Tuning a nanobody against a YcgL domain

This site posed a mixed chemical problem: a nonpolar patch of leucine, proline and phenylalanine lay among charged side chains and exposed backbone groups. A binder had to cover the patch while leaving its polar neighbors with suitable partners. The target was the YcgL domain-containing protein COC09_02890 from a Gammaproteobacteria bacterium, and the binder was a nanobody. All structures and binding effects here were computed, and only experiments could confirm them.

Target sequence: MTTQTERTCEIYRCSYKEGMYLYIDKKDKLDDLPDALKKKIGQPELSMTLTITAETKLANANPKAILAALDTQGFYLQMPINPIDYMQEVNEQNYFLGKESG

Starting nanobody: QVQLQESGGGLVQAGGSLRLSCAASGGKVSDYTWGWFRQAPGKEREFVAASAGIRGKTYYADSVRGRFTISRDNAKNTVYLEMNSLKPEDTAVYYCAAVDILVLFSLSPEGYSFWGQGTQVTVSS

Predicted complex (target, then binder):
């Protein structure tokens, strides 16, 4: 089993850029994050704690991508919305889901 | 930029053990995802092991799983590959590789930005 079906996450608003959010597993600690990630996010402020499953409905984020990143990278970094970038992200995710074999 | 130097290679009899070291300078081990790759004469560079993400989750090629162990030592700023139960087919030049922790994990050599010069491991029958 390479990916958990659900995770309880802390979601932080990141001061480096408006609209940037950091997701980490609740069991992990901000102080233990690598310096490179700390520099990238600036000052994090806890926004919410949420249990995420593949079916969780999230604005501007794919829960399956979040769960995969938490399994491999140990964090997920949600970037600010740009309408053009958002449309490209959604289309790419739908394309891959449509293929399933890949 | 991080610079990598491998050491610990050498000649060993089949069934023996070696520990490879990858000393990092100009960057912290905790800021990168790490991989070990190897290349035998006439073959493409192949994935051996990785320590990925903020928790250092480990990944291994099927051919080495159970025999090799990748690890990090943040205090010594060094990444290791412990190789046990060595076989002649493990003979290769071994490379350590790194990529920024922000980059998505990959098993492919193309997913890594920084490479050491390699250390030879030769396993005799």
């Amino acid at each position: 089993m390479t990916t958990q079906t659900e995770r309880t996450c802390e979601i932080y608003r990141c001061s480096y850029k408006e609209g940037m959010y950091l997701y980490i597993d609740k069991k992990d600690k901000l102080d233990d994050l690598p310096d490179a990630l700390k520099k990238k996010i600036g000052q994090p402020e806890l926004s919410m704690t949420l249990t995420i499953t593949a079916e969780t409905k999230l604005a501007n984020a794919n829960p399956k991508a979040i769960l995969a990143a938490l399994d491999t990278q140990g964090f997920y970094l949600q970037m600010p919305i740009n309408p053009i970038d958002y449309m490209q992200e959604v289309n790419e995710q739908n394309y891959f889901l449509g293929k399933e074999s890949g | 930029q991080v610079q990598l130097q491998e050491s610990g290679g050498g000649l060993v009899q089949a069934g023996g053990s070696l520990r490879l070291s990858c000393a990092a300078s100009g960057g912290k081990v905790s800021d990168y995802t790490w991989g070990w790759f190897r290349q035998a004469p006439g073959k493409e560079r192949e994935f051996v092991a990785a320590s990925a993400g903020i928790r250092g989750k480990t990944y291994y090629a099927d051919s080495v799983r159970g025999r090799f162990t990748i690890s990090r030592d943040n205090a010594k700023n060094t990444v290791y590959l412990e190789m046990n139960s060595l076989k002649p087919e493990d003979t290769a030049v071994y490379y350590c590789a790194a990529v920024d922790i922000l980059v998505l994990f990959s098993l492919s050599p193309e997913g890594y930005s920084f490479w050491g010069q390699g250390t030879q491991v030769t396993v005799s029958s």

Numbering runs sequentially along each chain, without an antibody scheme. In the starting model, CDR1 lay against target Asp35 and Ala36. CDR2 reached target Asp28, Pro34 and the stretch from Leu70 to Phe75, while CDR3 met target Pro34, Leu37, Lys40, Gln73 and Phe75. Each variant was built from the current lead, initially this design, and compared with it. All mutations were in the nanobody.

1. Lysine 28 to histidine, aspartate 31 to lysine and valine 103 to serine sent computed binding sharply down. Lys28 had formed a salt bridge with target Asp35, Asp31 had hydrogen-bonded to the backbone of target Asp35 and Ala36, and Val103's backbone had bonded to target Gln73. The variant had no reliable pose. Lysine 31 might seem a good match for an acidic neighbor, but it could not replace a carboxylate as a hydrogen-bond acceptor.

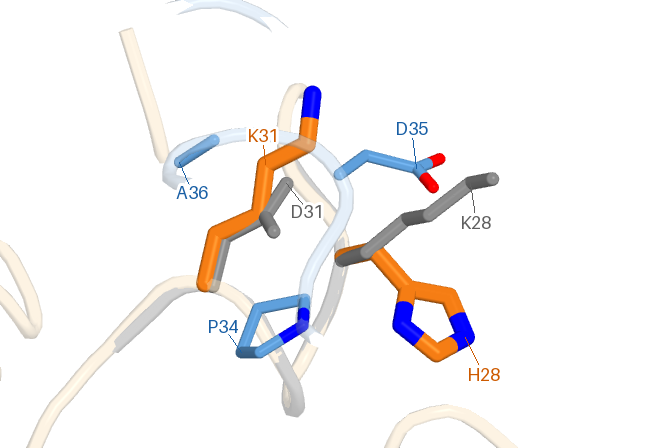
Aspartate 31 to lysine and lysine 28 to histidine, overlaid on the earlier pose near target Asp35 and Ala36, with old side chains gray, new ones orange and target residues blue. Only one of the repeated predictions is pictured each time, with dashes for its possible hydrogen bonds; the description keeps to bonds found in a majority of the models.

2. Serine 30 to alanine, isoleucine 54 to valine and leucine 102 to isoleucine were computed to be strongly unfavorable. Ser30 had only grazed target Pro34, but Ile54 had packed against target Pro34, Gly74 and Phe75, and Leu102 against target Leu37, Lys40 and Phe75. No dependable complex emerged, suggesting that this patch was sensitive to side-chain length and branching.

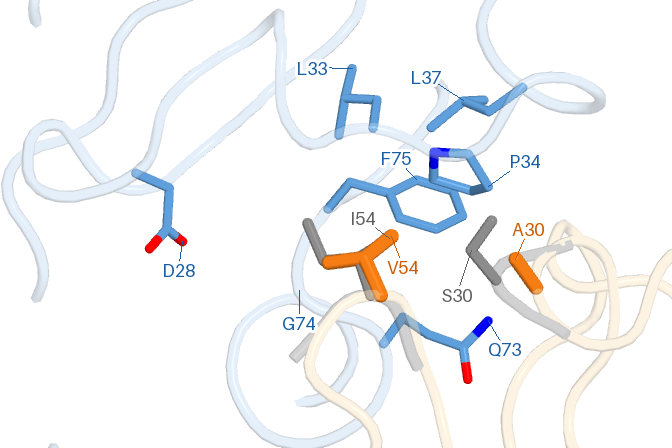
Isoleucine 54 to valine and serine 30 to alanine near target Pro34 and Phe75.

3. With arginine 55 to lysine and valine 103 to threonine, computed binding held about level, and the lead stayed. Lys55 kept the salt bridge to target Asp28 and remained near the like-charged target Arg7. It lost arginine's hydrogen bond to the backbone of target Leu70, apparently at little cost. Thr103 preserved the bond to target Gln73, which needed only its backbone.

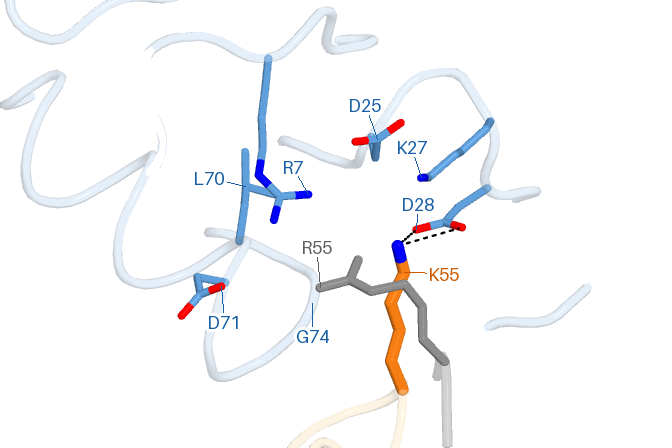
Arginine 55 to lysine among target Arg7, Asp28 and Leu70.

4. Aspartate 31 to glycine, glycine 53 to tyrosine and leucine 102 to phenylalanine lowered computed binding steeply. The model could not place this variant with confidence. Glycine removed the side chain that had gripped target Asp35 and Ala36. The new rings may also have crowded target Thr72 and Gln73 beside Gly53, and the hydrophobic patch under Leu102.

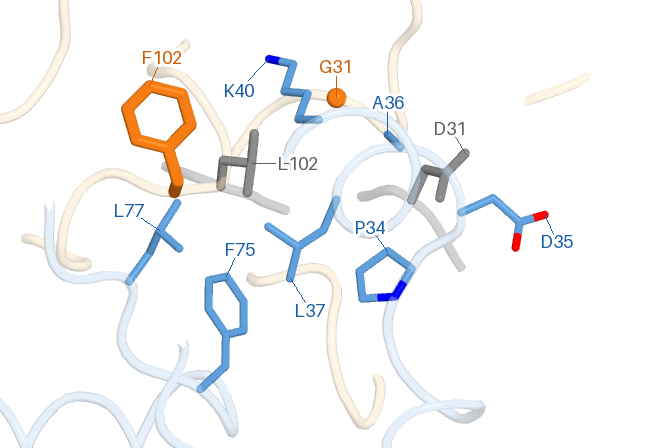
Leucine 102 to phenylalanine and aspartate 31 to glycine near target Asp35, Leu37 and Phe75.

5. Isoleucine 54 to leucine with leucine 102 to glycine proved highly unfavorable in the calculation, leaving the pose uncertain. Both original residues had packed on target Phe75. Deleting one side chain and rebranching the other probably left that surface poorly covered.

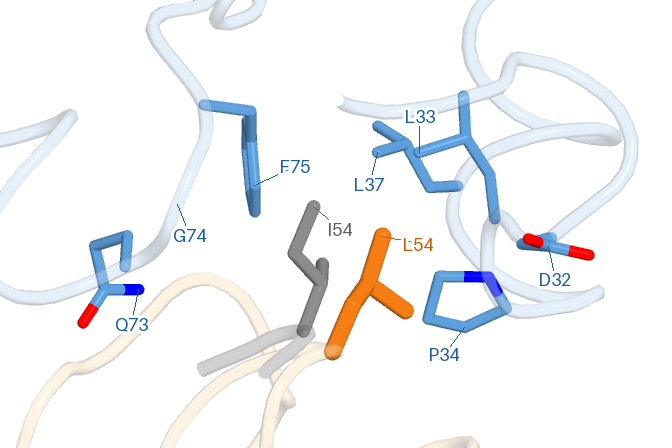
Isoleucine 54 to leucine, overlaid on the earlier pose beside target Pro34, Gly74 and Phe75.

6. Threonine 33 to asparagine and leucine 104 to arginine raised computed binding, and this variant became the current lead. Thr33 had made no steady contact and Leu104 had packed on target Gln73, whereas both replacements just brushed that glutamine. These contacts hardly explained the gain. A small shift in CDR2 may have helped, since Ile54 now also packed on target Leu33 and Lys57 hydrogen-bonded to the backbone of target Asp71.

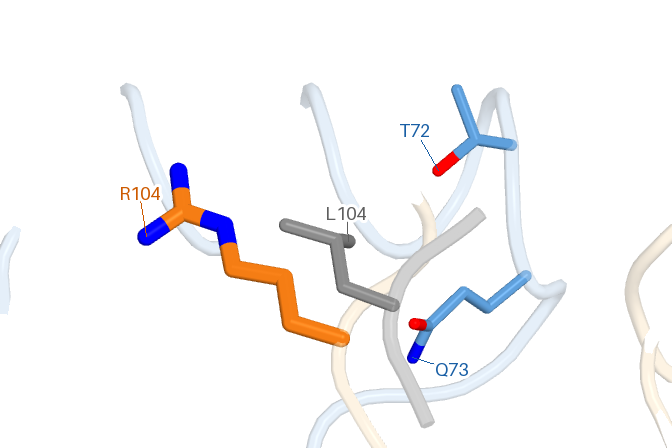
Leucine 104 to arginine beside target Thr72 and Gln73.

7. Glycine 53 to lysine, arginine 55 to lysine and arginine 104 to isoleucine brought a large drop in computed binding. No trustworthy pose remained. Lys55 had been tolerated in variant 3, and Arg104 had made only slight contact. That made the long side chain at position 53, next to target Thr72 and Gln73, the likeliest suspect.

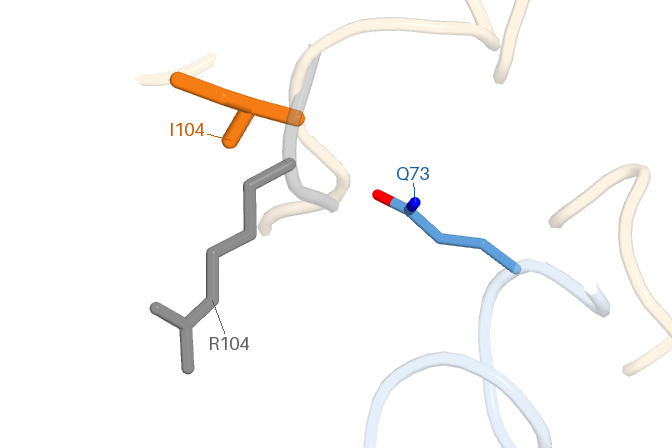
Arginine 104 to isoleucine, overlaid on the earlier pose near target Gln73.

8. Arginine 55 to phenylalanine, tyrosine 59 to leucine and valine 103 to glutamate were computed to be very unfavorable, with no well-defined complex. Phenylalanine offered no polar group to replace the salt bridge with target Asp28. Tyr59's packing on target Thr72 was also at stake, and glutamate added a charge where Val103 had skimmed target Gln73. Any of these could have contributed.

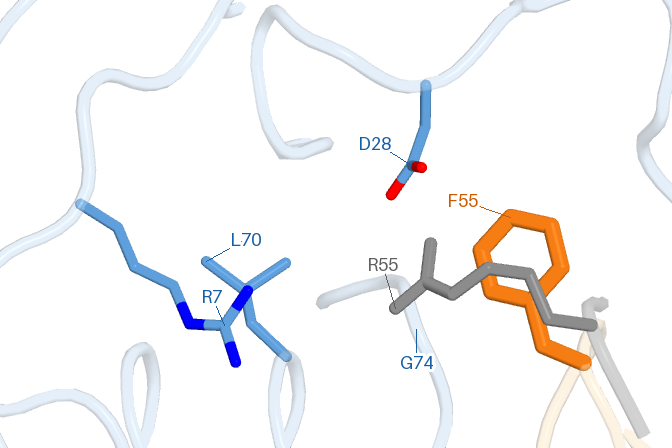
Arginine 55 to phenylalanine near target Arg7, Asp28 and Leu70.

9. After aspartate 31 to glycine, alanine 52 to lysine and leucine 102 to phenylalanine, computed binding fell far below the lead's. As in variant 4, which shared two of these mutations, the pose was unreliable. Losing Asp31's hydrogen bonds while enlarging Leu102 was a plausible common cause, though lysine may also have been too large where Ala52 had lightly met target Thr72.

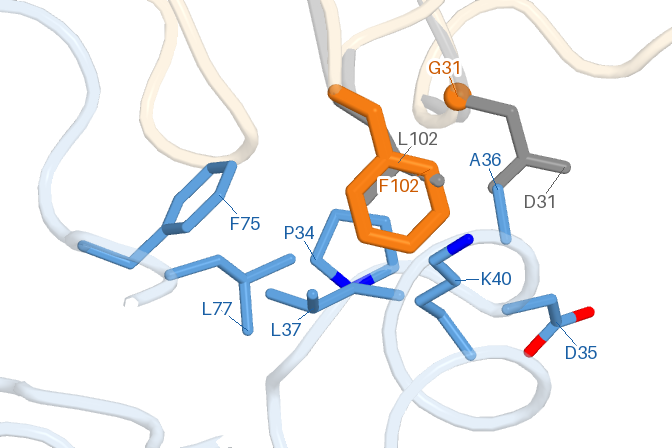
Leucine 102 to phenylalanine and aspartate 31 to glycine, overlaid on the earlier pose near target Ala36, Leu37 and Lys40.

10. Isoleucine 54 to asparagine, threonine 58 to methionine and tyrosine 59 to asparagine cut computed binding heavily, and no convincing pose was found. Thr58 had lacked steady contacts, but Ile54 had covered target Leu33, Pro34, Gly74 and Phe75, and Tyr59 had rested on target Thr72. Small polar amides were probably poor substitutes for that packing.

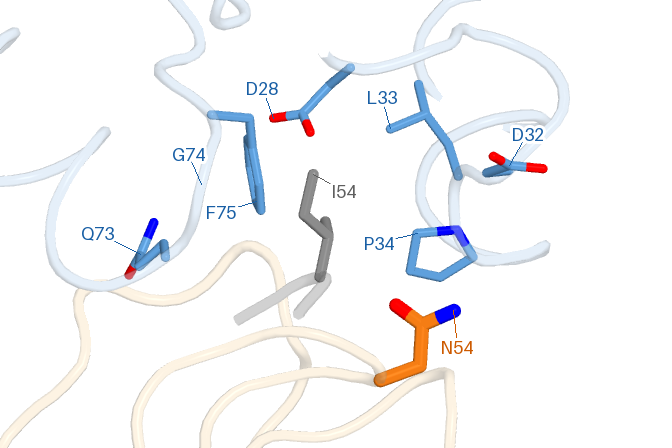
Isoleucine 54 to asparagine, overlaid on the earlier pose by target Leu33, Pro34 and Phe75.

11. Arginine 55 to histidine, phenylalanine 105 to proline and serine 113 to aspartate were computed to be favorable, making this the current lead. His55 hydrogen-bonded to target Asp28, giving up the salt bridge and the bond to target Leu70 but plausibly easing repulsion from target Arg7. Pro105 still packed on target Gln73 and may have stiffened CDR3, although Phe105's backbone bond to that residue and its packing on target Thr72 were gone. Position 113 made no steady contact before or after. The two CDR2 contacts gained in variant 6 disappeared, so they were apparently dispensable.

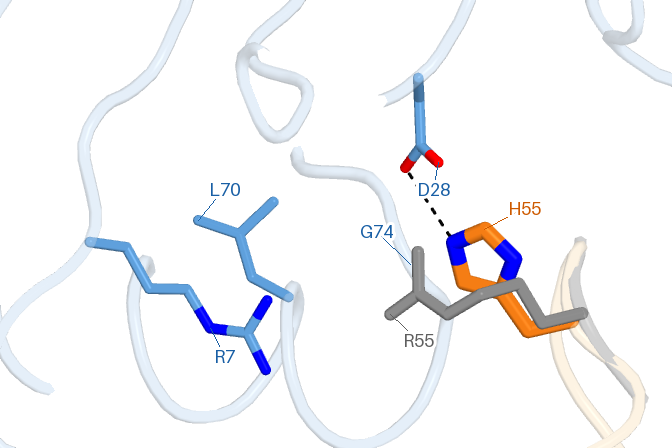
Arginine 55 to histidine near target Arg7 and Asp28.

12. Histidine 55 to arginine with valine 103 to threonine moved computed binding down. Arg55 recovered the salt bridge to target Asp28, along with its closeness to target Arg7, while position 103 grazed target Gln73 as before. Because Thr103 had seemed harmless in variant 3, this pointed to a preference for a largely neutral histidine, though position 55 was never changed alone.

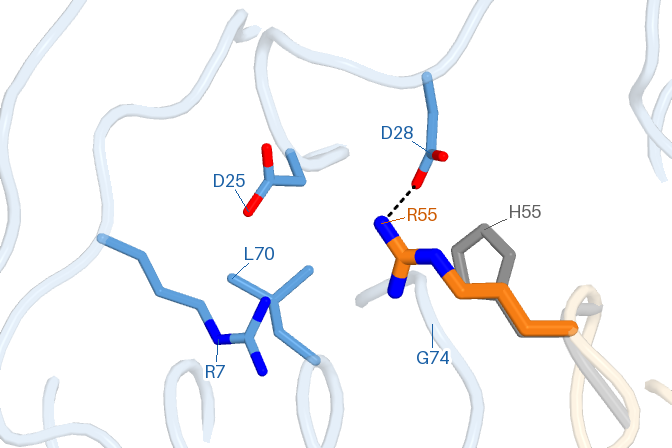
Histidine 55 to arginine among target Arg7, Asp25 and Asp28.

13. Glycine 53 to asparagine and isoleucine 101 to valine reduced computed binding greatly, and the pose became doubtful. Valine shortened a side chain that had packed on target Pro34. Asparagine added bulk beside target Thr72 and Gln73, where glycine's small size or backbone freedom may have been needed.

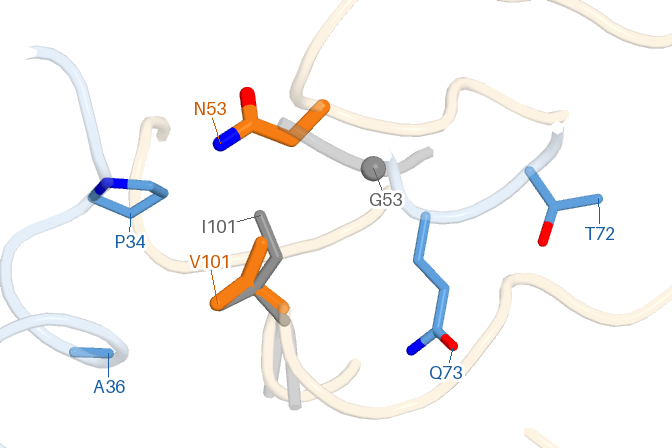
Isoleucine 101 to valine and glycine 53 to asparagine, overlaid on the earlier pose near target Pro34 and Gln73.

14. Serine 30 to tyrosine, alanine 52 to tyrosine and glycine 53 to glutamine were computed to be deeply unfavorable. The original residues had made only glancing contacts, Ser30 with target Pro34 and the others around target Thr72. With no credible pose, crowding was only an inference, but light contact need not mean spare room.

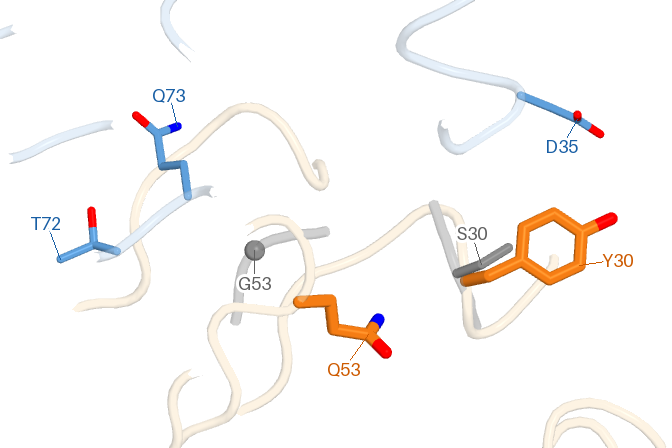
Serine 30 to tyrosine and glycine 53 to glutamine, overlaid on the earlier pose near target Asp35, Thr72 and Gln73.

15. Alanine 52 to threonine and glycine 53 to phenylalanine again took computed binding far down, with no settled pose. Only these two CDR2 neighbors changed, strengthening the case that the approach to target Thr72 and Gln73 required small residues.

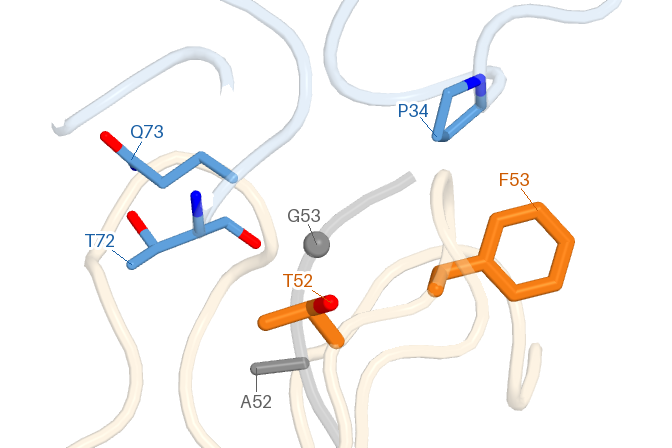
Alanine 52 to threonine and glycine 53 to phenylalanine, overlaid on the earlier pose by target Thr72 and Gln73.

16. Aspartate 31 to glycine and isoleucine 101 to serine produced a large decline in computed binding. Gly31 lost all steady contact, and Lys28's salt bridge to target Asp35 vanished too. Ser101 still packed on target Pro34, and the backbones of Ser101 and Leu102 gained bonds to target Gln73. Ile54 and Lys57 added packing on target Asp28 and Asp71, respectively, but Leu102 left target Lys40 and Pro105 left target Gln73. The nanobody seemed to have shifted as its CDR1 anchor let go.

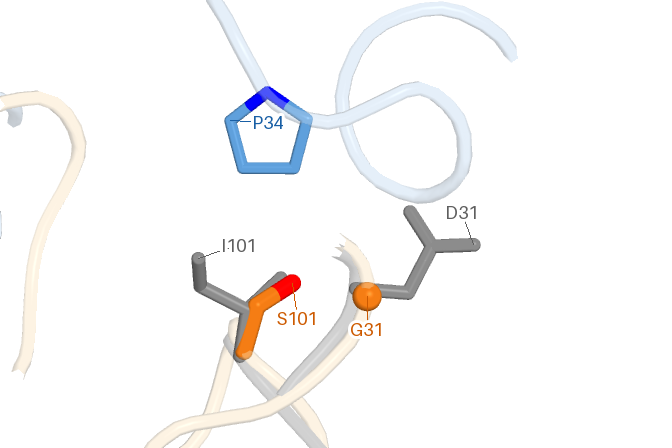
Isoleucine 101 to serine and aspartate 31 to glycine near target Pro34, with the old binder overlaid on the new pose.

Variant 11 was the best overall, with a confidently modelled interface and far better predicted binding than the start. It carried Asn33, His55, Arg104, Pro105 and Asp113.

Final nanobody: QVQLQESGGGLVQAGGSLRLSCAASGGKVSDYNWGWFRQAPGKEREFVAASAGIHGKTYYADSVRGRFTISRDNAKNTVYLEMNSLKPEDTAVYYCAAVDILVRPSLSPEGYDFWGQGTQVTVSS

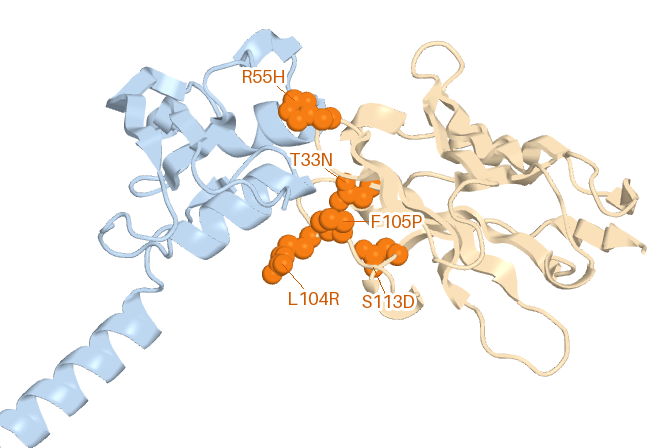
The final complex, with the target pale blue, the nanobody pale orange and side chains that differ from the start as orange spheres.

Because mutations always came in groups, individual preferences remained inferences. The predictions favored an aliphatic core of nanobody Ile54, Ile101 and Leu102 over target Pro34, Leu37 and Phe75. Around it, they favored Asp31 bonding to the backbone of target Asp35 and Ala36, salt bridges from Lys28 to target Asp35 and from Lys57 to target Asp71, and Pro105 against target Gln73. At position 55, they favored a hydrogen-bonding partner for target Asp28 that brought little positive charge near target Arg7. The changes to avoid, on these predictions, were enlarging Ala52 or Gly53, replacing Asp31 and reshaping the core side chains, even conservatively.